# Mutations in a minibinder against SSU72

The target was RNA polymerase II subunit A C-terminal domain phosphatase SSU72 from Bacillariophyta.

Target sequence: MPPVTSHHSRNQPAHHSRHHHHHHHHLNSNPYLARLPRPSTPPGLPPPSSKRRESKLSFGVVCSSNINRSMEGHVVLGNAGLRVESYGTGTSVRLPGKSALEPRVFKFGTPYEEMYNSLAATPEDEAFFTHNGVLQLCRRGAAVKTAPQRWQDMSSDFIATHDVVIAFEERIYDAVVEDLQTREPTESFEPIHVICLDTKDNPHEAKLQGRVALELCWLLEAADDLVVEAPGIVESFQDERMTHTQIKVLYQLCYL

Starting minibinder sequence: MTRREVAEALKRMLKDPVLNPETRAAIRSYLAEEDELDREGGRLDEELSKEETVEIARRFRRR

Predicted starting complex, target first:
């Protein structure tokens, strides 16, 4: 009998080894938080004083259409003084329509203002898309940049300037990783840290996803050697949040 | 880029804790060859063309 034959994990009887000890650990057990100042209020945009630390990382935030989650991330990170760009990985920009079977579809590159005007072309449409919130999404986007940008359409040289890319669901993360792995290499040997922040089964946590991204980005910004430290930062960040919210966090280095 | 700059970039890549073992071994072999070339003629300050730099990058970018 060969000594290395056993299947060890597939047919194991169910066990619930999870100890259900109470969790008193409201303190941030994340070892990287000791390197940040203690805030007396929620962290916000650094003051524009002459002594402010300069932002050192370039961030990308990505969803499907570059309308909702990636724009929320863009606004939140940008208001905090971080260098951020936003993108979508979809083939088109898809907005909720009047029914689930009738989405409103635009090409990437269509200005947010033009999408607004199209959706508000009649009084009935204006009223509907005001009530479902879509016009406000277009207005917010227009306040940040001209048009939604497609991730795959950006030049490799421009994409290579990013240090960290955050995708707001696993499918988007997979699309970003696949794209980076199939592009022709650039002259850059610097890595891109690709992170998925995928919120499971909690609609209230989905509303806070931009703030979750900001907190992670502050930890990454504070790192001394990001290549060495990022895996531990991400793992600790996930462990702190998995206790109560089941946030799925994925991480991979990509070299473009 | 110079050969030195490419070698330093590859050394930084070796810090990646989840780098593919075959890629890690290939980088180490490449760096050992570069060290030998430097001993033979001091080639680390040689400027590489964009095409040469990209070709080296191609060798190590497929994870």
């Amino acid at each position: 009998m060969p000594p290395v034959t056993s299947h060890h994990s597939r047919n194991q009887p169910a066990h619930h080894s999870r100890h259900h000890h109470h969790h008193h650990h409201h303190l941030n057990s994340n070892p990287y938080l000791a390197r940040l100042p203690r805030p007396s209020t929620p962290p916000g945009l650094p003051p524009p004083s002459s002594k402010r630390r300069e932002s050192k990382l370039s961030f990308g935030v990505v969803c499907s259409s570059n309308i909702n989650r990636s724009m929320e991330g863009h606004v939140v990170l940008g208001n905090a003084g971080l260098r951020v760009e936003s993108y979508g990985t979809g083939t088109s920009v898809r907005l909720p329509g009047k029914s689930a079977l009738e989405p409103r579809v635009f090409k990437f590159g269509t200005p947010y203002e033009e999408m607004y005007n199209s959706l508000a072309a009649t009084p009935e449409d204006e009223a509907f898309f005001t009530h479902n919130g879509v016009l406000q999404l277009c207005r917010r986007g227009a306040a940040v940049k001209t048009a939604p940008q497609r991730w795959q359409d950006m030049s490799s040289d421009f994409i290579a300037t990013h240090d960290v890319v955050i995708a707001f669901e696993e499918r988007i993360y997979d699309a970003v990783v696949e794209d980076l792995q199939t592009r022709e290499p650039t002259e850059s040997f610097e890595p891109i840290h690709v992170i998925c922040l995928d919120t499971k089964d909690n609609p209230h946590e989905a509303k806070l996803q931009g703030r979750v991204a900001l907190e992670l980005c502050w930890l990454l910004e504070a790192a001394d050697d990001l290549v060495v430290e990022a895996p531990g930062i991400v793992e600790s960040f996930q462990d702190e949040r998995m206790t109560h919210t089941q946030i799925k966090v994925l991480y991979q280095l990509c070299y473009l | 880029m110079t050969r030195r700059e490419v070698a330093e970039a590859l050394k930084r890549m070796l810090k990646d804790p989840v780098l593919n073992p075959e890629t890690r071994a290939a980088i180490r072999s490449y760096l050992a060859e570069e060290d030998e070339l430097d001993r033979e003629g001091g080639r680390l300050d040689e400027e590489l063309s964009k095409e040469e730099t990209v070709e080296i990058a191609r060798r190590f970018r497929r994870r």

All structures and effects on binding were computed, not measured.

## Asp16Glu + Pro17Leu

Swapping in Asp16Glu + Pro17Leu weakened predicted binding, so the starting design remained the reference, the best design so far and parent of the next mutant. In the binder loop after helix 1, Asp16 had lain against target Leu253 and hydrogen-bonded to Tyr255, while Pro17 grazed target Val227 and Pro231. The mutant could not be placed reliably. Lengthening the acid or losing the rigid proline may have disturbed this loop.

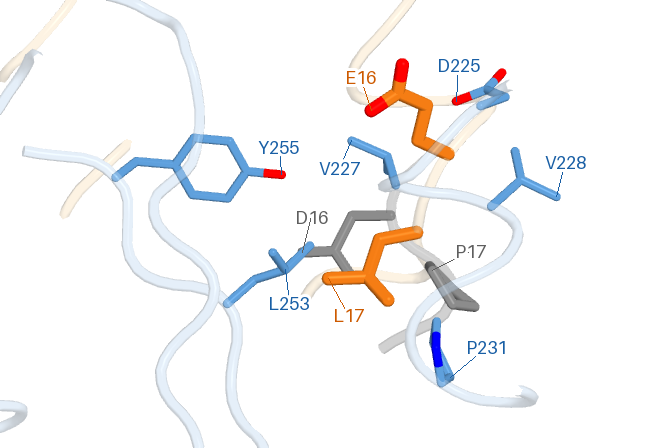
Asp16Glu + Pro17Leu overlaid on the reference pose near target Val227, Pro231, Leu253 and Tyr255, with old side chains gray, new ones orange and target residues blue. These views use one predicted model apiece and draw its polar contacts as dashes; only those that persist from model to model count as bonds in the text.

## Val18Gln + Arg61Lys

For predicted binding, Val18Gln + Arg61Lys was beneficial, and the mutant became the reference. Val18 had lacked a steady partner, whereas Gln18 met target Gln252 and hydrogen-bonded to the Leu253 backbone. Lys61 kept the arginine's hydrogen bonds to the target backbone at Ser188 and Leu256 and added one at Thr186. Either new polar contact could have contributed.

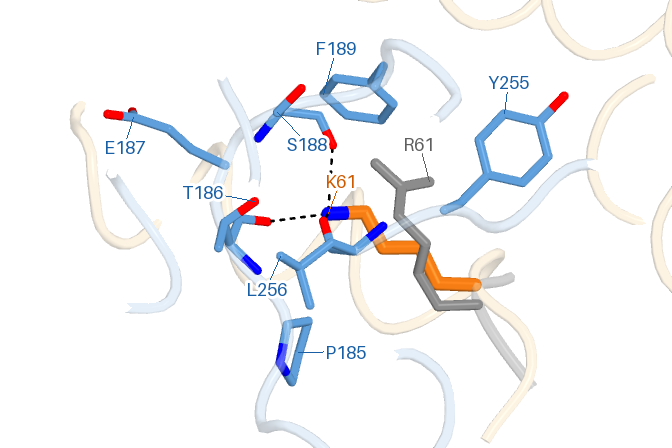
Arg61Lys beside target Thr186, Ser188, Tyr255 and Leu256.

## Met1Phe + Arg62Asn

The Met1Phe + Arg62Asn mutant was predicted to bind less strongly than the reference. Met1 had rested on target Phe189, but Phe1 lay against Glu187 instead. The shorter Asn62 lost the arginine's hydrogen bond to target Gln252, so both mutations gave up a potentially useful contact.

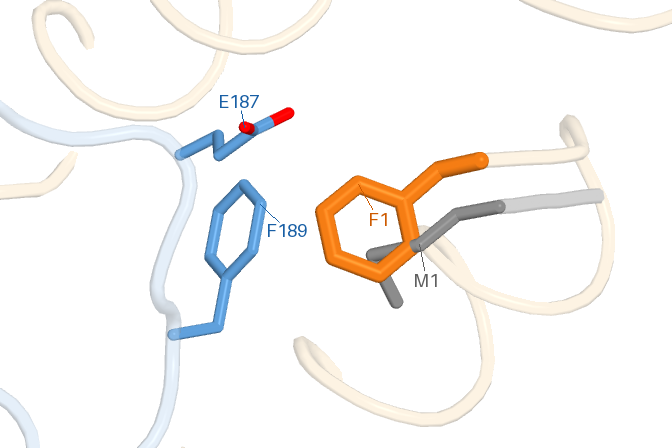
Met1Phe with target Glu187 and Phe189.

## Gln18Arg + Lys61Arg

The computed consequence of Gln18Arg + Lys61Arg was weakened binding. Arg18 only brushed target Tyr251 and lacked the glutamine's bond to the Leu253 backbone. Arg61 still bonded to target Ser188 and Leu256, but no longer to Thr186. These losses suggested that backbone hydrogen bonds mattered in this pose.

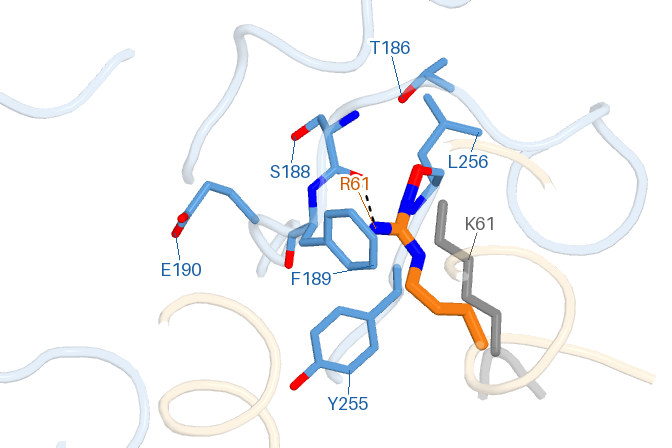
Lys61Arg near target Thr186, Ser188 and Leu256, with the reference binder overlaid on the mutant pose.

## Leu10Phe + Ala57Ile

Relative to the reference, Leu10Phe + Ala57Ile made a far poorer predicted binder. Leu10 in helix 1 and Ala57 in helix 3 had both touched target Phe189. The mutant had no reliable pose, leaving the cause uncertain, although a rigid ring at 10 or a β-branched side chain at 57 may have fitted poorly around that phenylalanine.

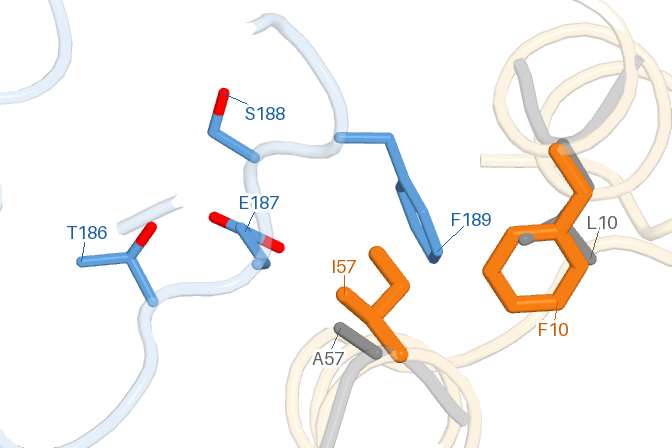
Leu10Phe + Ala57Ile overlaid on the reference pose beside target Thr186 to Phe189.

## Arg43Tyr + Ala57Tyr

Against the reference, Arg43Tyr + Ala57Tyr gave far stronger predicted binding, and both mutations were carried forward. Binder loop position 43 made no lasting contact before or after. Where Ala57 had reached only target Phe189, Tyr57 lay along Pro185, Glu187, Ser188 and Phe189 and hydrogen-bonded to the Glu187 backbone. A broad ring with a polar tip plausibly suited this loop, which offered both nonpolar side chains and exposed backbone.

The pose also shifted. Binder Met1, Val6 and Ala9 left target Phe189, while Met1, Arg12 and Val54 gained contacts with target Glu187, Pro191 and Pro185, respectively.

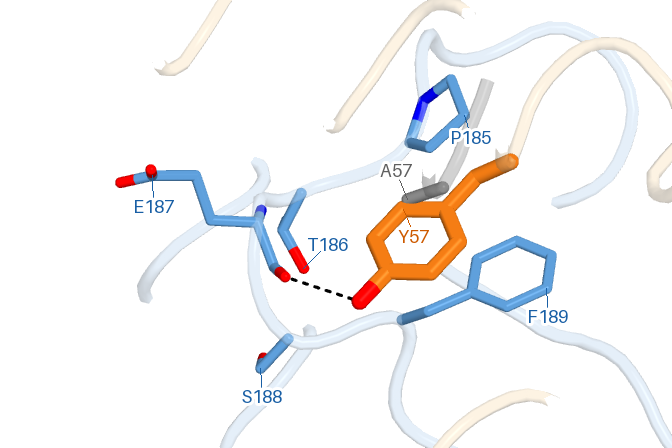
Ala57Tyr beside target Pro185 to Phe189.

## Arg12Gln + Met13Leu + Gln18Arg + Tyr57Phe

Introducing Arg12Gln + Met13Leu + Gln18Arg + Tyr57Phe left predicted binding much weaker. In helix 1, neutral Gln12 lost the salt bridge to target Glu190, while Leu13 preserved contact with target Phe189 and Tyr255. Arg18 kept target Tyr251 but lost Pro231. Phe57, lacking a hydroxyl, made no bond to the target Glu187 backbone, and binder Lys61 lost its bond to Arg183. The polar losses were plausible causes but could not be separated.

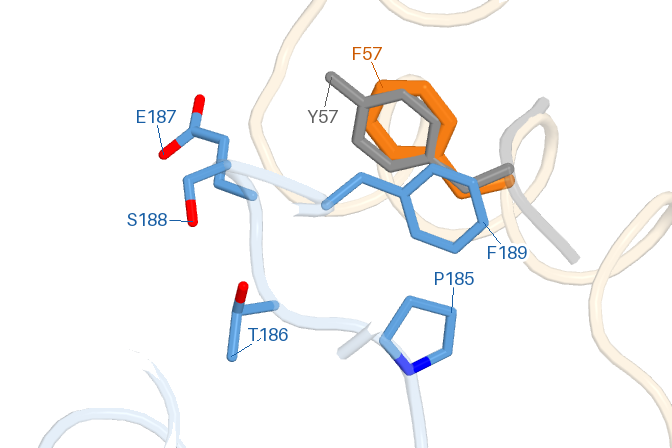
Tyr57Phe with target Pro185, Glu187 and Phe189.

## Ala25Arg + Glu51Arg + Tyr57Phe + Lys61Arg

For modelled binding, Ala25Arg + Glu51Arg + Tyr57Phe + Lys61Arg was harmful. Binder helix positions 25 and 51 stayed outside the interface. Arg61 retained the lysine's bonds to the target backbone at Leu180, Arg183 and Tyr255 and added Gln181. Phe57 kept most of the ring contacts but again lost the bond to target Glu187, consistent with a useful role for the hydroxyl.

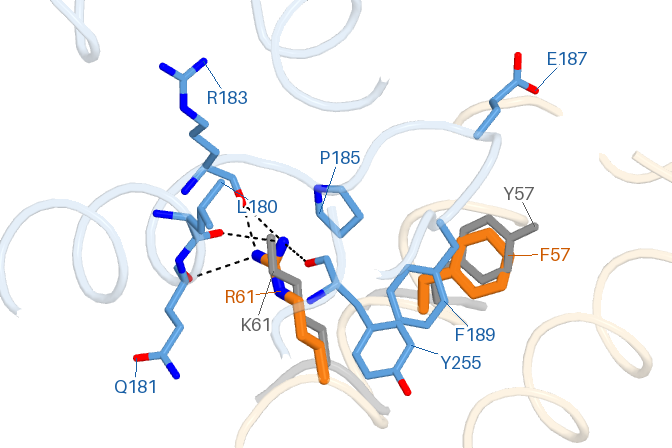
Tyr57Phe + Lys61Arg among target Leu180, Gln181, Arg183, Glu187 and Tyr255.

## Asp16Arg + Lys50Arg + Tyr57Phe + Lys61Arg

The Asp16Arg + Lys50Arg + Tyr57Phe + Lys61Arg mutant was computed to bind far less strongly than the reference. Its placement was too uncertain to assign contacts. The preceding mutant had carried Phe57 and Arg61 at less cost, casting suspicion on the charge reversal at 16, beside target Leu253, or the change at 50, beside target Glu187.

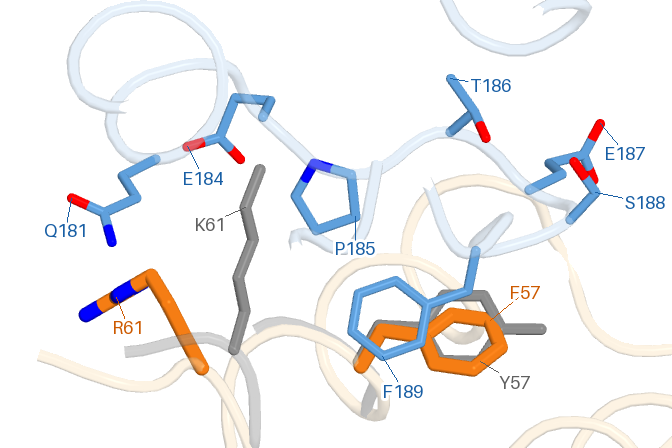
Tyr57Phe + Lys61Arg overlaid on the reference pose near target Gln181, Pro185, Glu187 and Phe189.

## Tyr57Asn + Lys61Val

Tyr57Asn + Lys61Val resulted in weakened predicted binding. Asn57 hydrogen-bonded to the target backbone at Thr186, Ser188 and Leu256, but Val61 merely touched Tyr255, its nonpolar side chain unable to replace the lysine's bonds. The pose shifted, returning binder Met1, Val6 and Ala9 to target Phe189. The new contacts apparently did not compensate for losing both ring and amine.

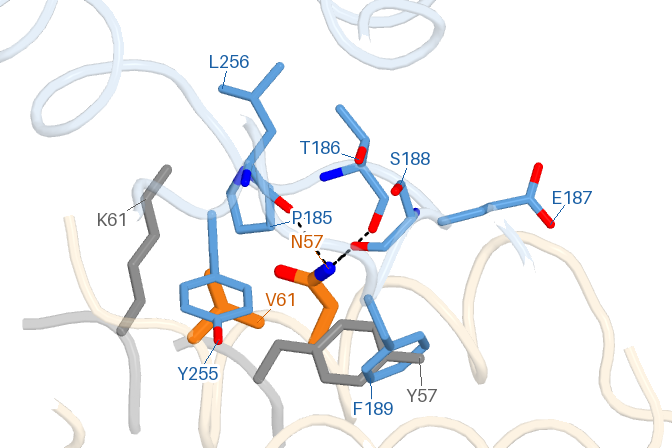
Tyr57Asn + Lys61Val with target Thr186, Ser188, Tyr255 and Leu256.

## Leu10Phe + Met13Phe

Compared with the reference, Leu10Phe + Met13Phe produced a much poorer predicted binder. Phe13 retained the methionine's contacts with target Phe189 and Tyr255, but Phe10 lost the leucine's hold on Phe189. Aliphatic side chains on this face of helix 1 may have fitted the target's rings better than additional aromatics did.

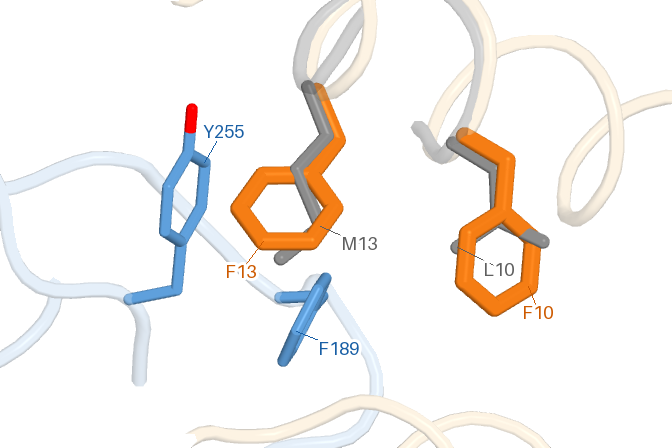
Leu10Phe + Met13Phe with target Phe189 and Tyr255.

## Met1Lys + Ile27Leu + Glu36Arg + Asp38Asn

Met1Lys + Ile27Leu + Glu36Arg + Asp38Asn was stronger than the reference in predicted binding and replaced it. Lys1 lay against target Glu187, as Met1 had, and the three helix 2 positions remained without steady partners. The contacts did not explain the gain, although added positive charge might have complemented this acidic site.

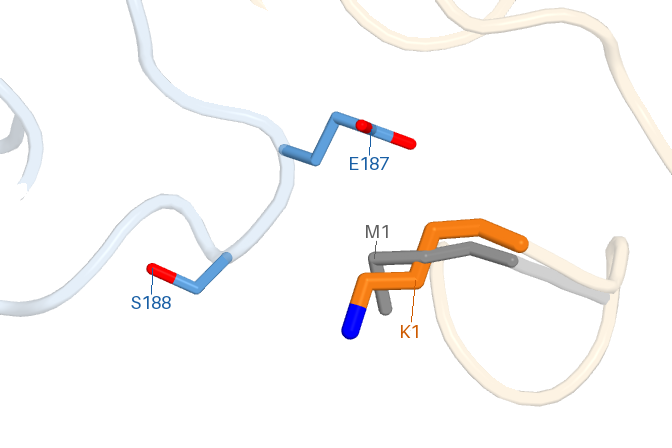
Met1Lys beside target Glu187 and Ser188.

## Met13Gln + Asp16Lys + Lys50His + Tyr57Asp

Swapping in Met13Gln + Asp16Lys + Lys50His + Tyr57Asp greatly weakened predicted binding. No dependable pose emerged. All four original residues had touched the target. Possible causes included a polar Gln13 facing target Phe189 and Tyr255, and an acid replacing the Tyr57 ring near target Glu187.

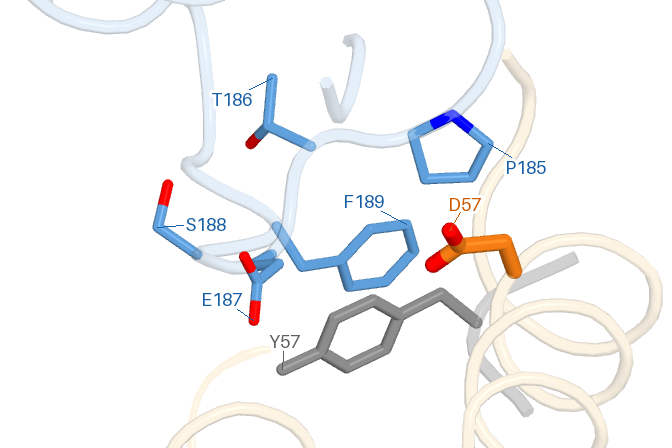
Tyr57Asp overlaid on the reference pose beside target Pro185 to Phe189.

## Ala9Val + Arg12His + Arg58Asn + Arg63Met

For predicted binding, Ala9Val + Arg12His + Arg58Asn + Arg63Met was essentially inconsequential, and the reference was retained. Salt bridges to target Glu190 and Glu184 disappeared, but His12 hydrogen-bonded to target Asp225 and Asn58 to Glu184. Val9 settled against target Phe189 as binder Leu10 left it. Binder Lys1 lost target Glu187, and position 63 its faint contact with Gln181. Gains and losses may have balanced.

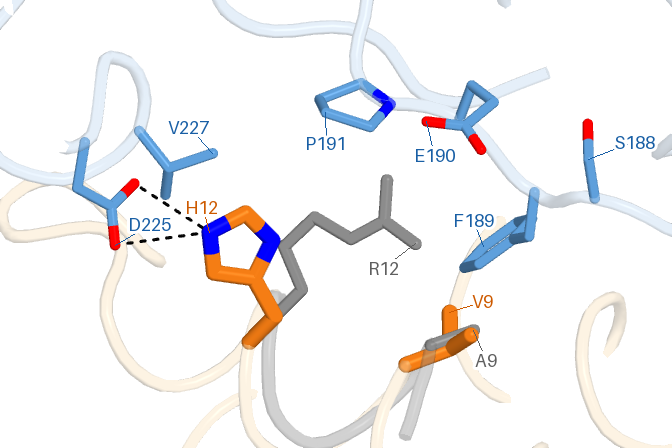
Ala9Val + Arg12His with target Phe189, Glu190, Asp225 and Val227.

## Arg39Ala + Tyr43Arg

The Arg39Ala + Tyr43Arg mutant was predicted to bind about as strongly as the reference and was not kept. Neither binder loop position engaged the target in either design. Restoring Arg43 without evident cost suggested that Tyr57 had supplied the earlier gain from Arg43Tyr + Ala57Tyr.

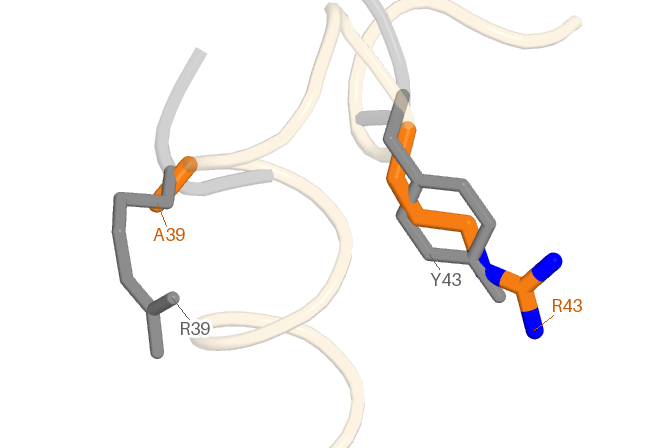
Arg39Ala + Tyr43Arg, with the reference binder overlaid on the mutant pose and no target residue near enough to draw.

## Met13Lys + Tyr57Leu

Relative to the reference, Met13Lys + Tyr57Leu made modelled binding far poorer. Lys13 still touched target Phe189 and Tyr255, but brought a charge to this largely nonpolar patch. Leu57 kept contact with target Pro185, Glu187 and Phe189, but without an aromatic ring or the backbone hydrogen bond. Keeping the same neighbours was apparently insufficient when the chemistry changed.

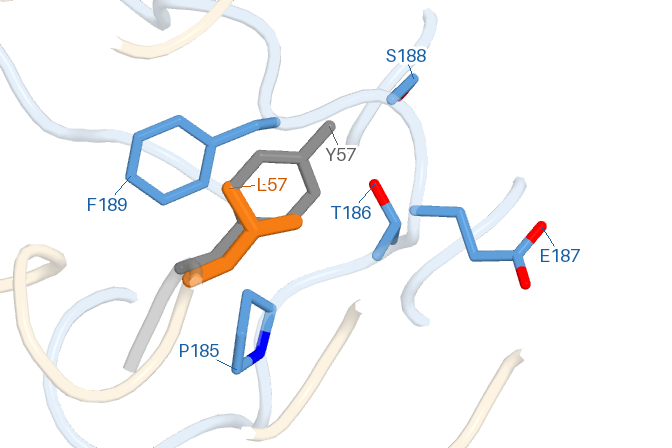
Tyr57Leu with target Pro185, Glu187 and Phe189.

## Lys15Glu + Arg58Glu

Against the reference, Lys15Glu + Arg58Glu gave far weaker computed binding. Lys15 in helix 1 and Arg58 in helix 3 had formed salt bridges with target Asp225 and Glu184, respectively. Each glutamate now sat close to another acid, making repulsion a likely cause.

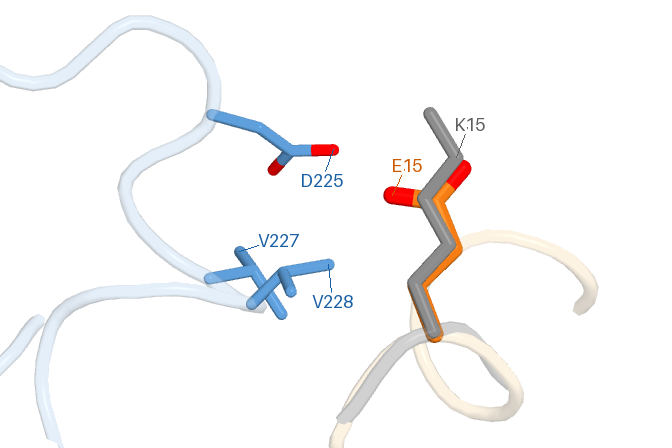
Lys15Glu beside target Asp225, Val227 and Val228.

## Final design and target preferences

The best design carried Met1Lys + Val18Gln + Ile27Leu + Glu36Arg + Asp38Asn + Arg43Tyr + Ala57Tyr + Arg61Lys. Its interface was confidently modelled, and its predicted binding far exceeded that of the starting design.

Final sequence: KTRREVAEALKRMLKDPQLNPETRAALRSYLAEEDRLNREGGYLDEELSKEETVEIYRRFKRR

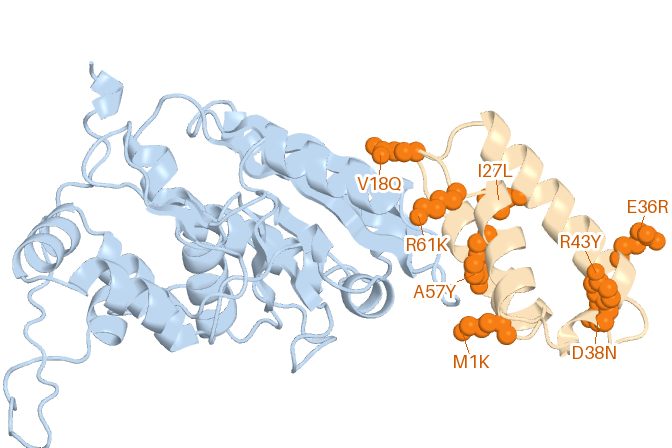
The final complex, with the target pale blue, the binder pale orange and side chains that differ from the start as orange spheres.

The predictions favored tyrosine at binder position 57, covering target Pro185 and Phe189 while bonding to the Glu187 backbone, and lysine at 61 to reach further backbone groups. They also favored aliphatic Leu10 and Met13 against target Phe189, and an Asp16–Pro17–Gln18 loop against target Val228, Pro231, Tyr251 and Leu253. Basic Arg12, Lys15 and Arg58 complemented target Glu190, Asp225 and Glu184, although neutral hydrogen-bonding residues at 12 and 58 were tolerated in one mutant.

Because mutations came in groups, individual preferences remained inferences. On that basis, the predictions favored avoiding acids at 15 and 58, phenylalanine at 10, polar or charged residues at 13, basic residues at 16 and replacement of Tyr57.